The target was an F5/8 type C domain-containing protein from Entelegynae.

Target sequence: MIDLSSPLSGAQVVMASSNDAKFPPQNILDGKSDTFWTTTGLYPQTFVLTLSEAADVKTITIQSYNIKDLRIEKSTKENPVEFEDVIETGLESTEGTPQQKSFSPPLCEAKYLKFIIKSGYDHFCAVYKVVVNGISL

Starting minibinder: QIDLISKEGNTRKVERVQELPDGRIAVIKAKYYFDPNLPDNPLQPAEYAELDVTFVDKDGNEVQYDYTIEKGEDSSDVAKEVIEEELQ

Modelled complex:
Amino acid sequence: MIDLSSPLSGAQVVMASSNDAKFPPQNILDGKSDTFWTTTGLYPQTFVLTLSEAADVKTITIQSYNIKDLRIEKSTKENPVEFEDVIETGLESTEGTPQQKSFSPPLCEAKYLKFIIKSGYDHFCAVYKVVVNGISL
Amino acid sequence: QIDLISKEGNTRKVERVQELPDGRIAVIKAKYYFDPNLPDNPLQPAEYAELDVTFVDKDGNEVQYDYTIEKGEDSSDVAKEVIEEELQ
């Protein structure tokens, strides 16, 4: 099992729909649970990760705040295009505490993961951390 | 689609430009007002917001609708409803 979300191994956030200089998208992959990327209050909000290598993704874990409806898509292409559905799910309101949710998609080969925050419990959401584990192809 | 964000005192301004199916452009501007006595934390609820939705046609003609978004209302839902009604 490999950590596919480590910036030291080449993972990075290659697109985000909001960029606040105080809470930038890079905070999603810095491995810290006390830094975060924040969105605007206009939905949907999206970010795209490049994994450290193309792999069979086994586990995706997100630590967030105020996310209600979340969709994850993937791409195996050389560039972040032609995304395919992985999962669509709801997260529960935690009323002032961070959310944590893990996904174990069956047979999910990916180079890129796109996260689409379709709705939130308030006008702004946060993503503290995303961790992706999987197996080399 | 990238949202532009700026700060002005206890407010946070957001702008989104959206292409519409009929060839017009919607410019969505929101200004969120936060309690100035609380720490600068965007995860706290805004006290209220001002929302402007401007529709621009190919000739540059503009129609603008202005709203006040009360605490507990969803500015994104209001913007979606405004756009959906304009397109009907």

All structures and effects on binding described here were computed, and none was measured.

Mutating the binder's isoleucine 2 to histidine left predicted binding about the same. In this loop, the isoleucine had only grazed target Ala16 and Ser17, whereas the histidine hydrogen-bonded to the Ala16 backbone. Such a bond may do little more than replace one to water. The starting sequence remained the working design.

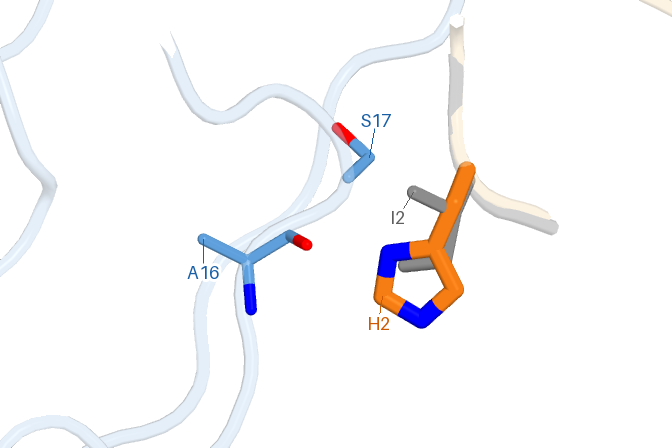
Isoleucine 2 (gray) to histidine (orange), with target Ala16 and Ser17 in blue. Dashes in these pictures mark polar contacts in a single prediction; the text goes by what most predictions agree on, which may be fewer bonds.

Isoleucine 69 to valine, in the binder's fifth strand, made no appreciable difference to predicted binding. Neither side chain had a lasting contact with the target, so trimming a methyl group took nothing from the interface. Ile69 stayed.

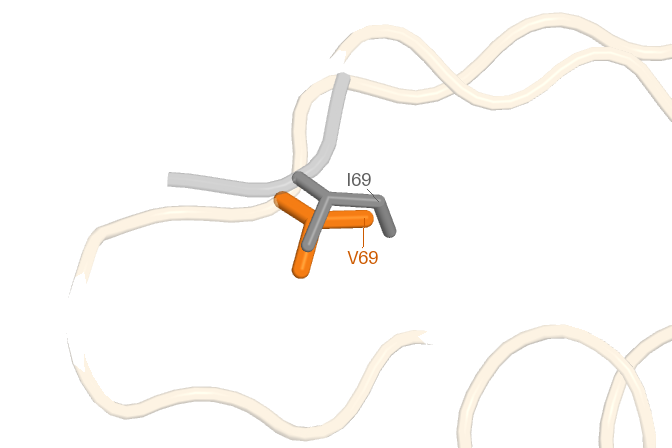
Isoleucine 69 to valine, with no target residue close enough to show.

Arginine 16 to leucine, in the second strand, caused a large predicted loss. The arginine had rested against target Leu42 and hydrogen-bonded to the backbone of Leu42, Tyr43 and Pro44. Leucine, whose side chain cannot donate hydrogen bonds, only brushed Leu42. The binder also shifted: despite some new contacts, its Asp3 lost a backbone bond to target Ser17 and packing on Thr40, and its Ile5 left target Asp20. Arg16, which probably helped set the binder's position, was retained.

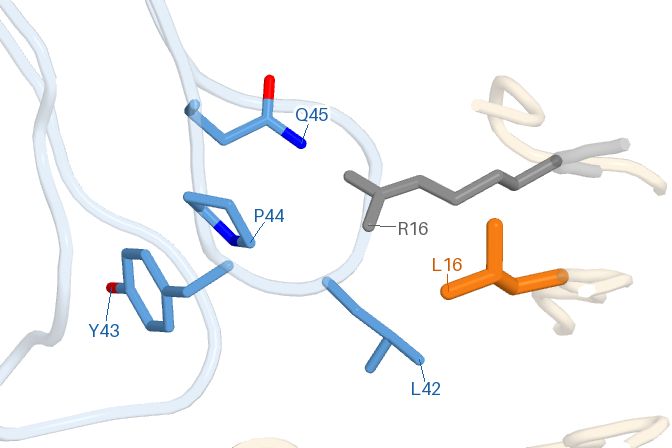
Arginine 16 to leucine, beside target Leu42, Tyr43, Pro44 and Gln45.

With leucine 43 to methionine, in a binder loop, predicted binding was essentially unchanged. Both side chains lay against target Phe36, Tyr65 and Ala126, suggesting that this hydrophobic patch accepted a branched or an unbranched residue of similar size. The leucine was kept.

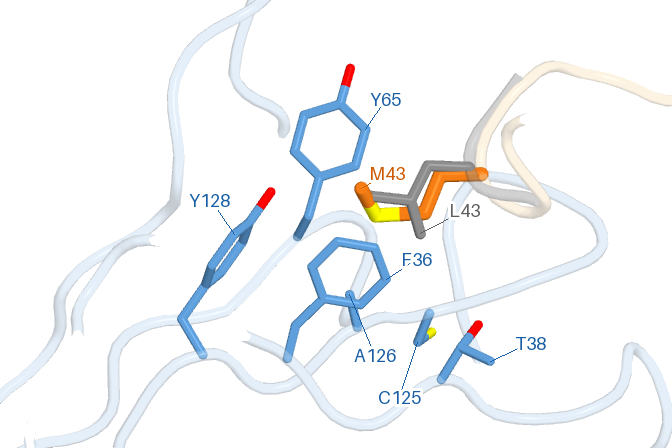
Leucine 43 to methionine, among target residues including Phe36, Tyr65 and Ala126.

Valine 14 to isoleucine was also neutral in the prediction. This second-strand position packed against target Thr40 and Leu42 either way, and the extra methyl group found no new partner. The mutation was not carried forward.

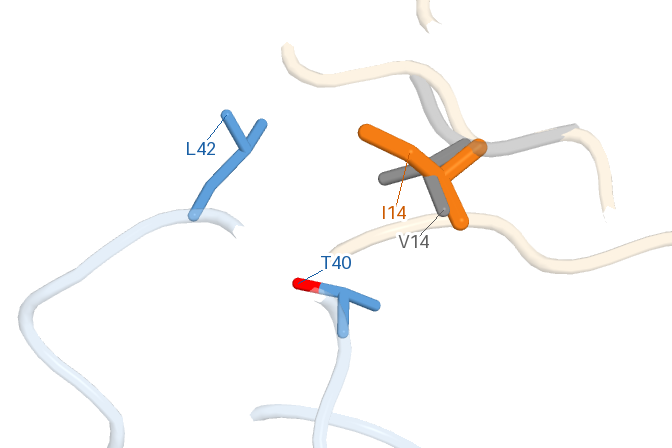
Valine 14 to isoleucine, next to target Thr40 and Leu42.

On the same strand, arginine 12 to phenylalanine reduced predicted binding. The ring preserved packing against target Phe124 but could not replace the arginine's salt bridge to Asp20. Binder Lys7 also ended up near the like-charged target Lys22. Less favorable electrostatics plausibly explained the loss, and Arg12 stayed.

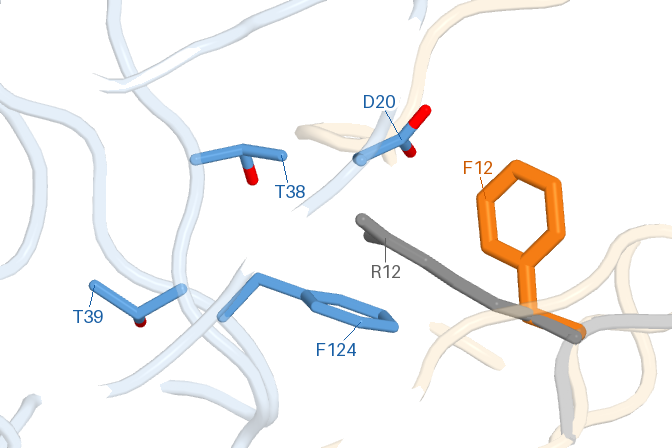
Arginine 12 to phenylalanine, with target Asp20, Thr38, Thr39 and Phe124.

Aspartate 3 to glutamate, in a binder loop, gave neither a predicted gain nor a loss. The aspartate had paired backbone to backbone with target Ser17, leaned on Thr40, and hydrogen-bonded to Thr40 and Gln45. The longer glutamate bonded to Ser18, Thr40 and Gln45. Elsewhere, binder Ser75 gained a bond to target His123, while binder Arg12 lost its salt bridge and binder Ser76 its packing on target Leu42. These exchanges may have canceled out, and the aspartate remained.

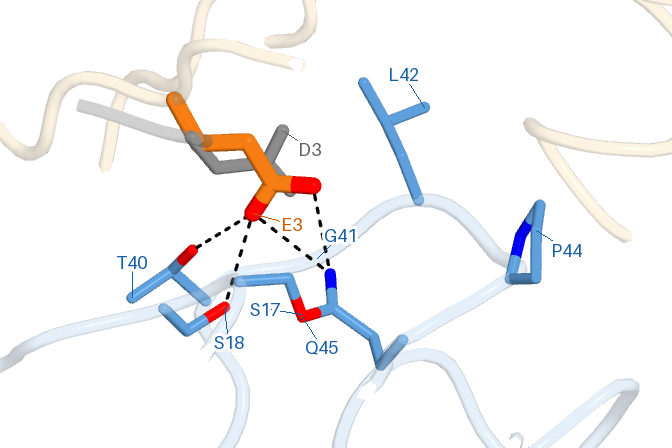
Aspartate 3 to glutamate, near target residues including Ser17, Ser18, Thr40 and Gln45.

Serine 76 to histidine, in the binder's helix, produced a predicted loss and was dropped. Both residues packed against target Leu42 and Tyr43 and bonded to the Tyr43 backbone, so the local contacts did not explain it. Farther away, a few contacts formed, but binder Asp3 lost its hold on target Ser17 and Thr40. Fitting the larger ring may have disturbed that part of the interface.

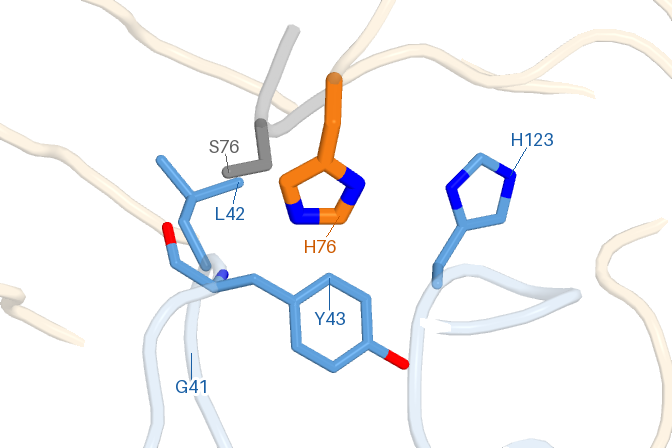
Serine 76 to histidine, with target Gly41, Leu42, Tyr43 and His123.

The arginine 16 to tyrosine mutant had reduced predicted binding. Tyrosine still packed against target Leu42, perhaps explaining why it cost less than leucine had, but the hydrogen bonds to the target backbone were gone. Binder Asp3 again let go of target Ser17 and Thr40, and new contacts elsewhere did not compensate. Both replacements suggested that arginine's hydrogen bonds mattered, and the working design kept it.

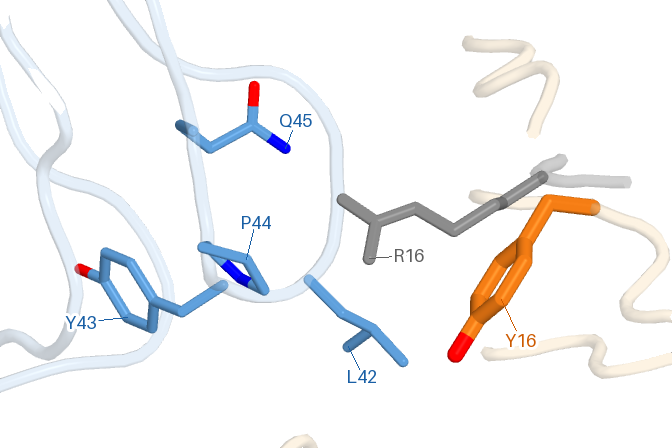
Arginine 16 to tyrosine, alongside target Leu42, Tyr43, Pro44 and Gln45.

Serine 75 to leucine, in the helix, brought a predicted gain, and this mutant became the working design. The serine had only skimmed target Gly41 and Leu42, and the leucine touched Leu42 and His123 just as lightly. Binder Arg12 gained a hydrogen bond to the target's Thr39 backbone, while binder Arg16 lost its bond to the target's Leu42 backbone. The contacts gave no clear explanation, though leucine's greater preference for helices could have contributed.

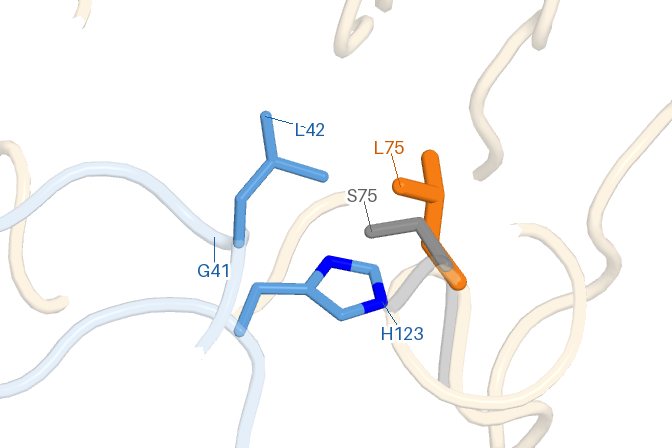
Serine 75 to leucine, with target Gly41, Leu42 and His123.

In that background, arginine 12 to glycine led to a predicted loss. The arginine had engaged the target through the Asp20 salt bridge, the Thr39 backbone bond and packing on Phe124, whereas glycine made no lasting contact. Binder Leu75 settled onto target Leu42 as binder Val14 came off it. Losing the side chain's interactions was the likely cause, and glycine may also have loosened the strand. Arg12 was again retained.

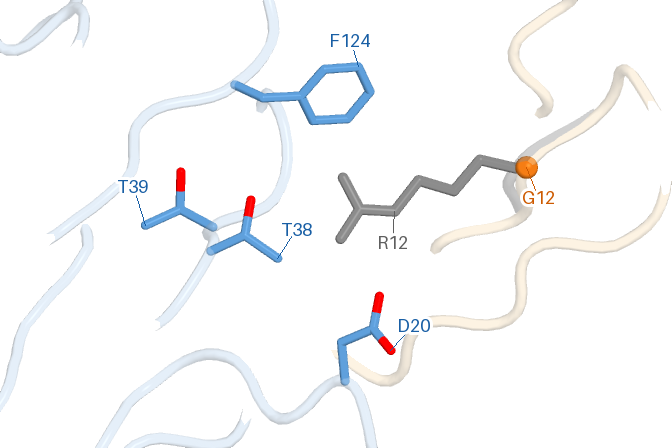
Arginine 12 to glycine, near target Asp20, Thr38, Thr39 and Phe124.

Changing isoleucine 5 to aspartate, in the first strand, left predicted binding roughly level. The isoleucine had packed against target Asp20 and Thr40. The aspartate kept the Thr40 contact but placed a negative charge near Asp20. The contacts did not show why that was tolerated, and the mutation was set aside.

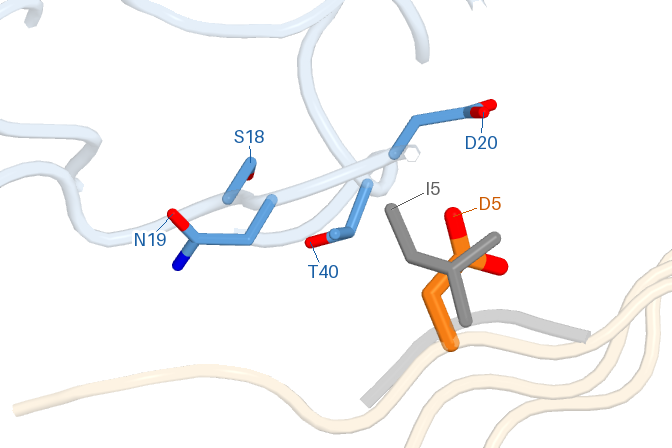
Isoleucine 5 to aspartate, with target Ser18, Asn19, Asp20 and Thr40.

Leucine 75 to glutamate reduced predicted binding. Unlike the loosely touching leucine, glutamate packed against target Gly41 and His123 and hydrogen-bonded to His123. However, binder Arg12 lost its bond to target Thr39, and binder Arg16 traded its bond to the target's Tyr43 backbone for one to Leu42. The cost of partly burying a charge may have outweighed the closer contact, so Leu75 stayed.

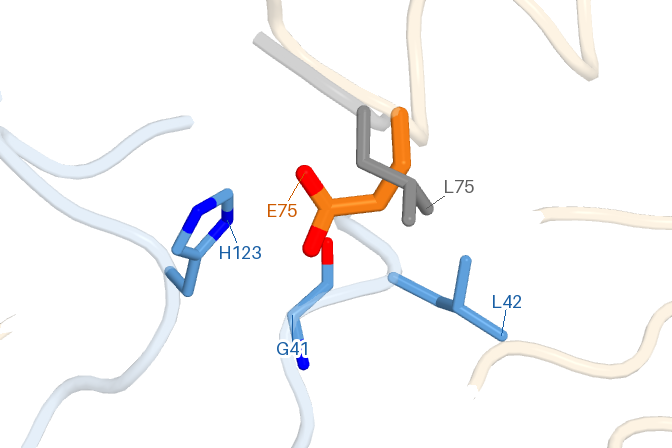
Leucine 75 to glutamate, beside target Gly41, Leu42 and His123.

Isoleucine 5 to tyrosine improved predicted binding and joined Leu75 in the working design. Tyrosine preserved the packing on target Asp20 and Thr40 and added a hydrogen bond to Asp20. A ring bearing a hydroxyl donor plausibly suited this carboxylate better than isoleucine or aspartate did. Binder Tyr32 and Leu43 also gained packing on target Gly41 and Phe124, respectively. The gain came even though binder Arg12 lost its links to target Asp20 and Thr39, and binder Asp3 stopped packing on target Thr40.

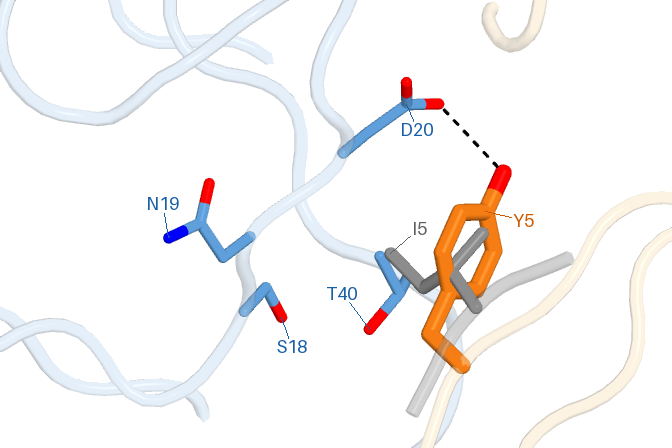
Isoleucine 5 to tyrosine, near target Ser18, Asn19, Asp20 and Thr40.

Glutamine 44 to histidine, in a binder loop, had no clear effect on predicted binding. The glutamine had made glancing contact with target Asp122, and the histidine had no regular partner. Binder Arg12 recovered its salt bridge, and binder Val14 and Pro42 picked up packing on target Thr40 and Phe124, respectively, with no evident benefit. The histidine was not adopted.

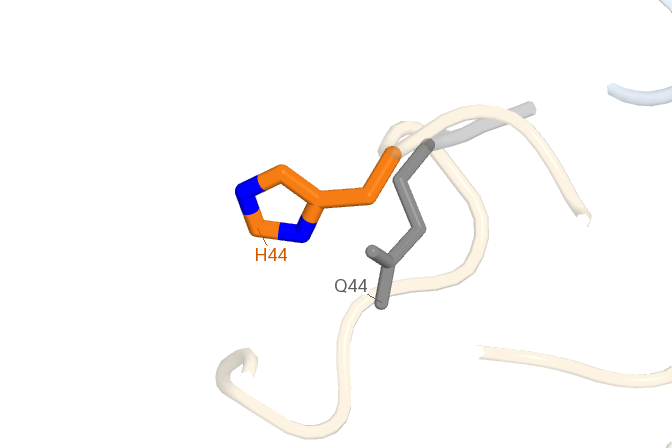
Glutamine 44 to histidine, with no target residue near enough to draw.

Glutamine 44 to arginine gave a predicted gain and entered the working design. A faint contact with target Asp122 gave way to a faint one with Phe124, and binder Arg12 stopped packing on that ring. These contacts did not account for the result. Longer-range attraction to the target's acidic residues was one possibility, since glutamine and a mostly neutral histidine would lack it.

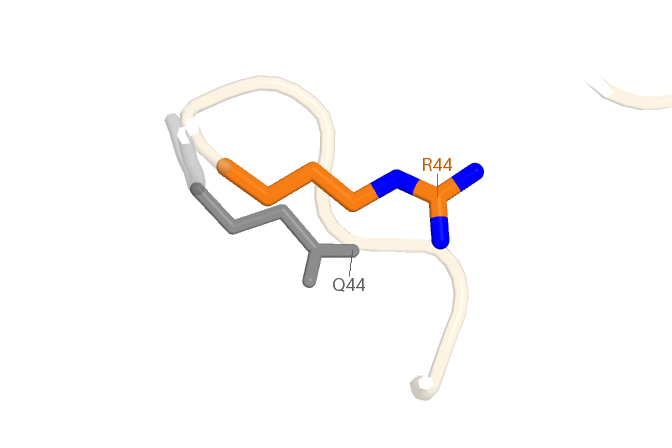
Glutamine 44 to arginine, with no target residue within drawing range.

The best design overall combined isoleucine 5 to tyrosine, glutamine 44 to arginine and serine 75 to leucine. It showed a large predicted gain over the start, and its interface was modeled with confidence.

Final sequence: QIDLYSKEGNTRKVERVQELPDGRIAVIKAKYYFDPNLPDNPLRPAEYAELDVTFVDKDGNEVQYDYTIEKGEDLSDVAKEVIEEELQ

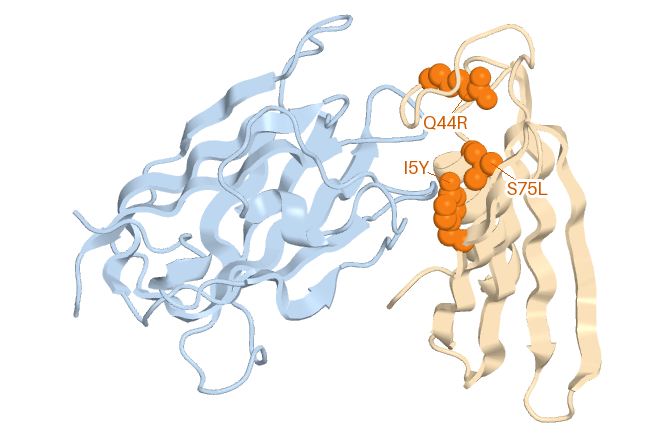
The whole final complex, with the target pale blue, the binder pale orange and the mutated side chains Tyr5, Arg44 and Leu75 as orange spheres.

Taken together, the predictions favored a binder that both covered the target's loop from Thr40 to Pro44 and hydrogen-bonded to its backbone. Arginine at binder position 16 was the clearest preference, supported by a small serine at 76, while binder Val14 and Ile28 covered target Leu42. Nearby, binder Asp3 held target Ser17 and Gln45, with glutamate doing about as well, and tyrosine was the best residue tried at binder position 5, against target Asp20 and Thr40.

The target's aromatic surface of Phe23, Phe36, Tyr65 and Phe124 was met by the binder's Tyr32, Phe34, Pro42 and Leu43. Of these, only Leu43 was varied, and it tolerated methionine. The predictions also preferred leucine at binder position 75 and arginine at 44, although neither made firm contact.

The changes they disfavored were leucine or tyrosine at binder position 16, a bulky histidine at 76, glutamate at 75, and phenylalanine or glycine at 12. The preference for Arg12 was tested only before Tyr5 arrived, however, and that arginine had no lasting target contact in the final model.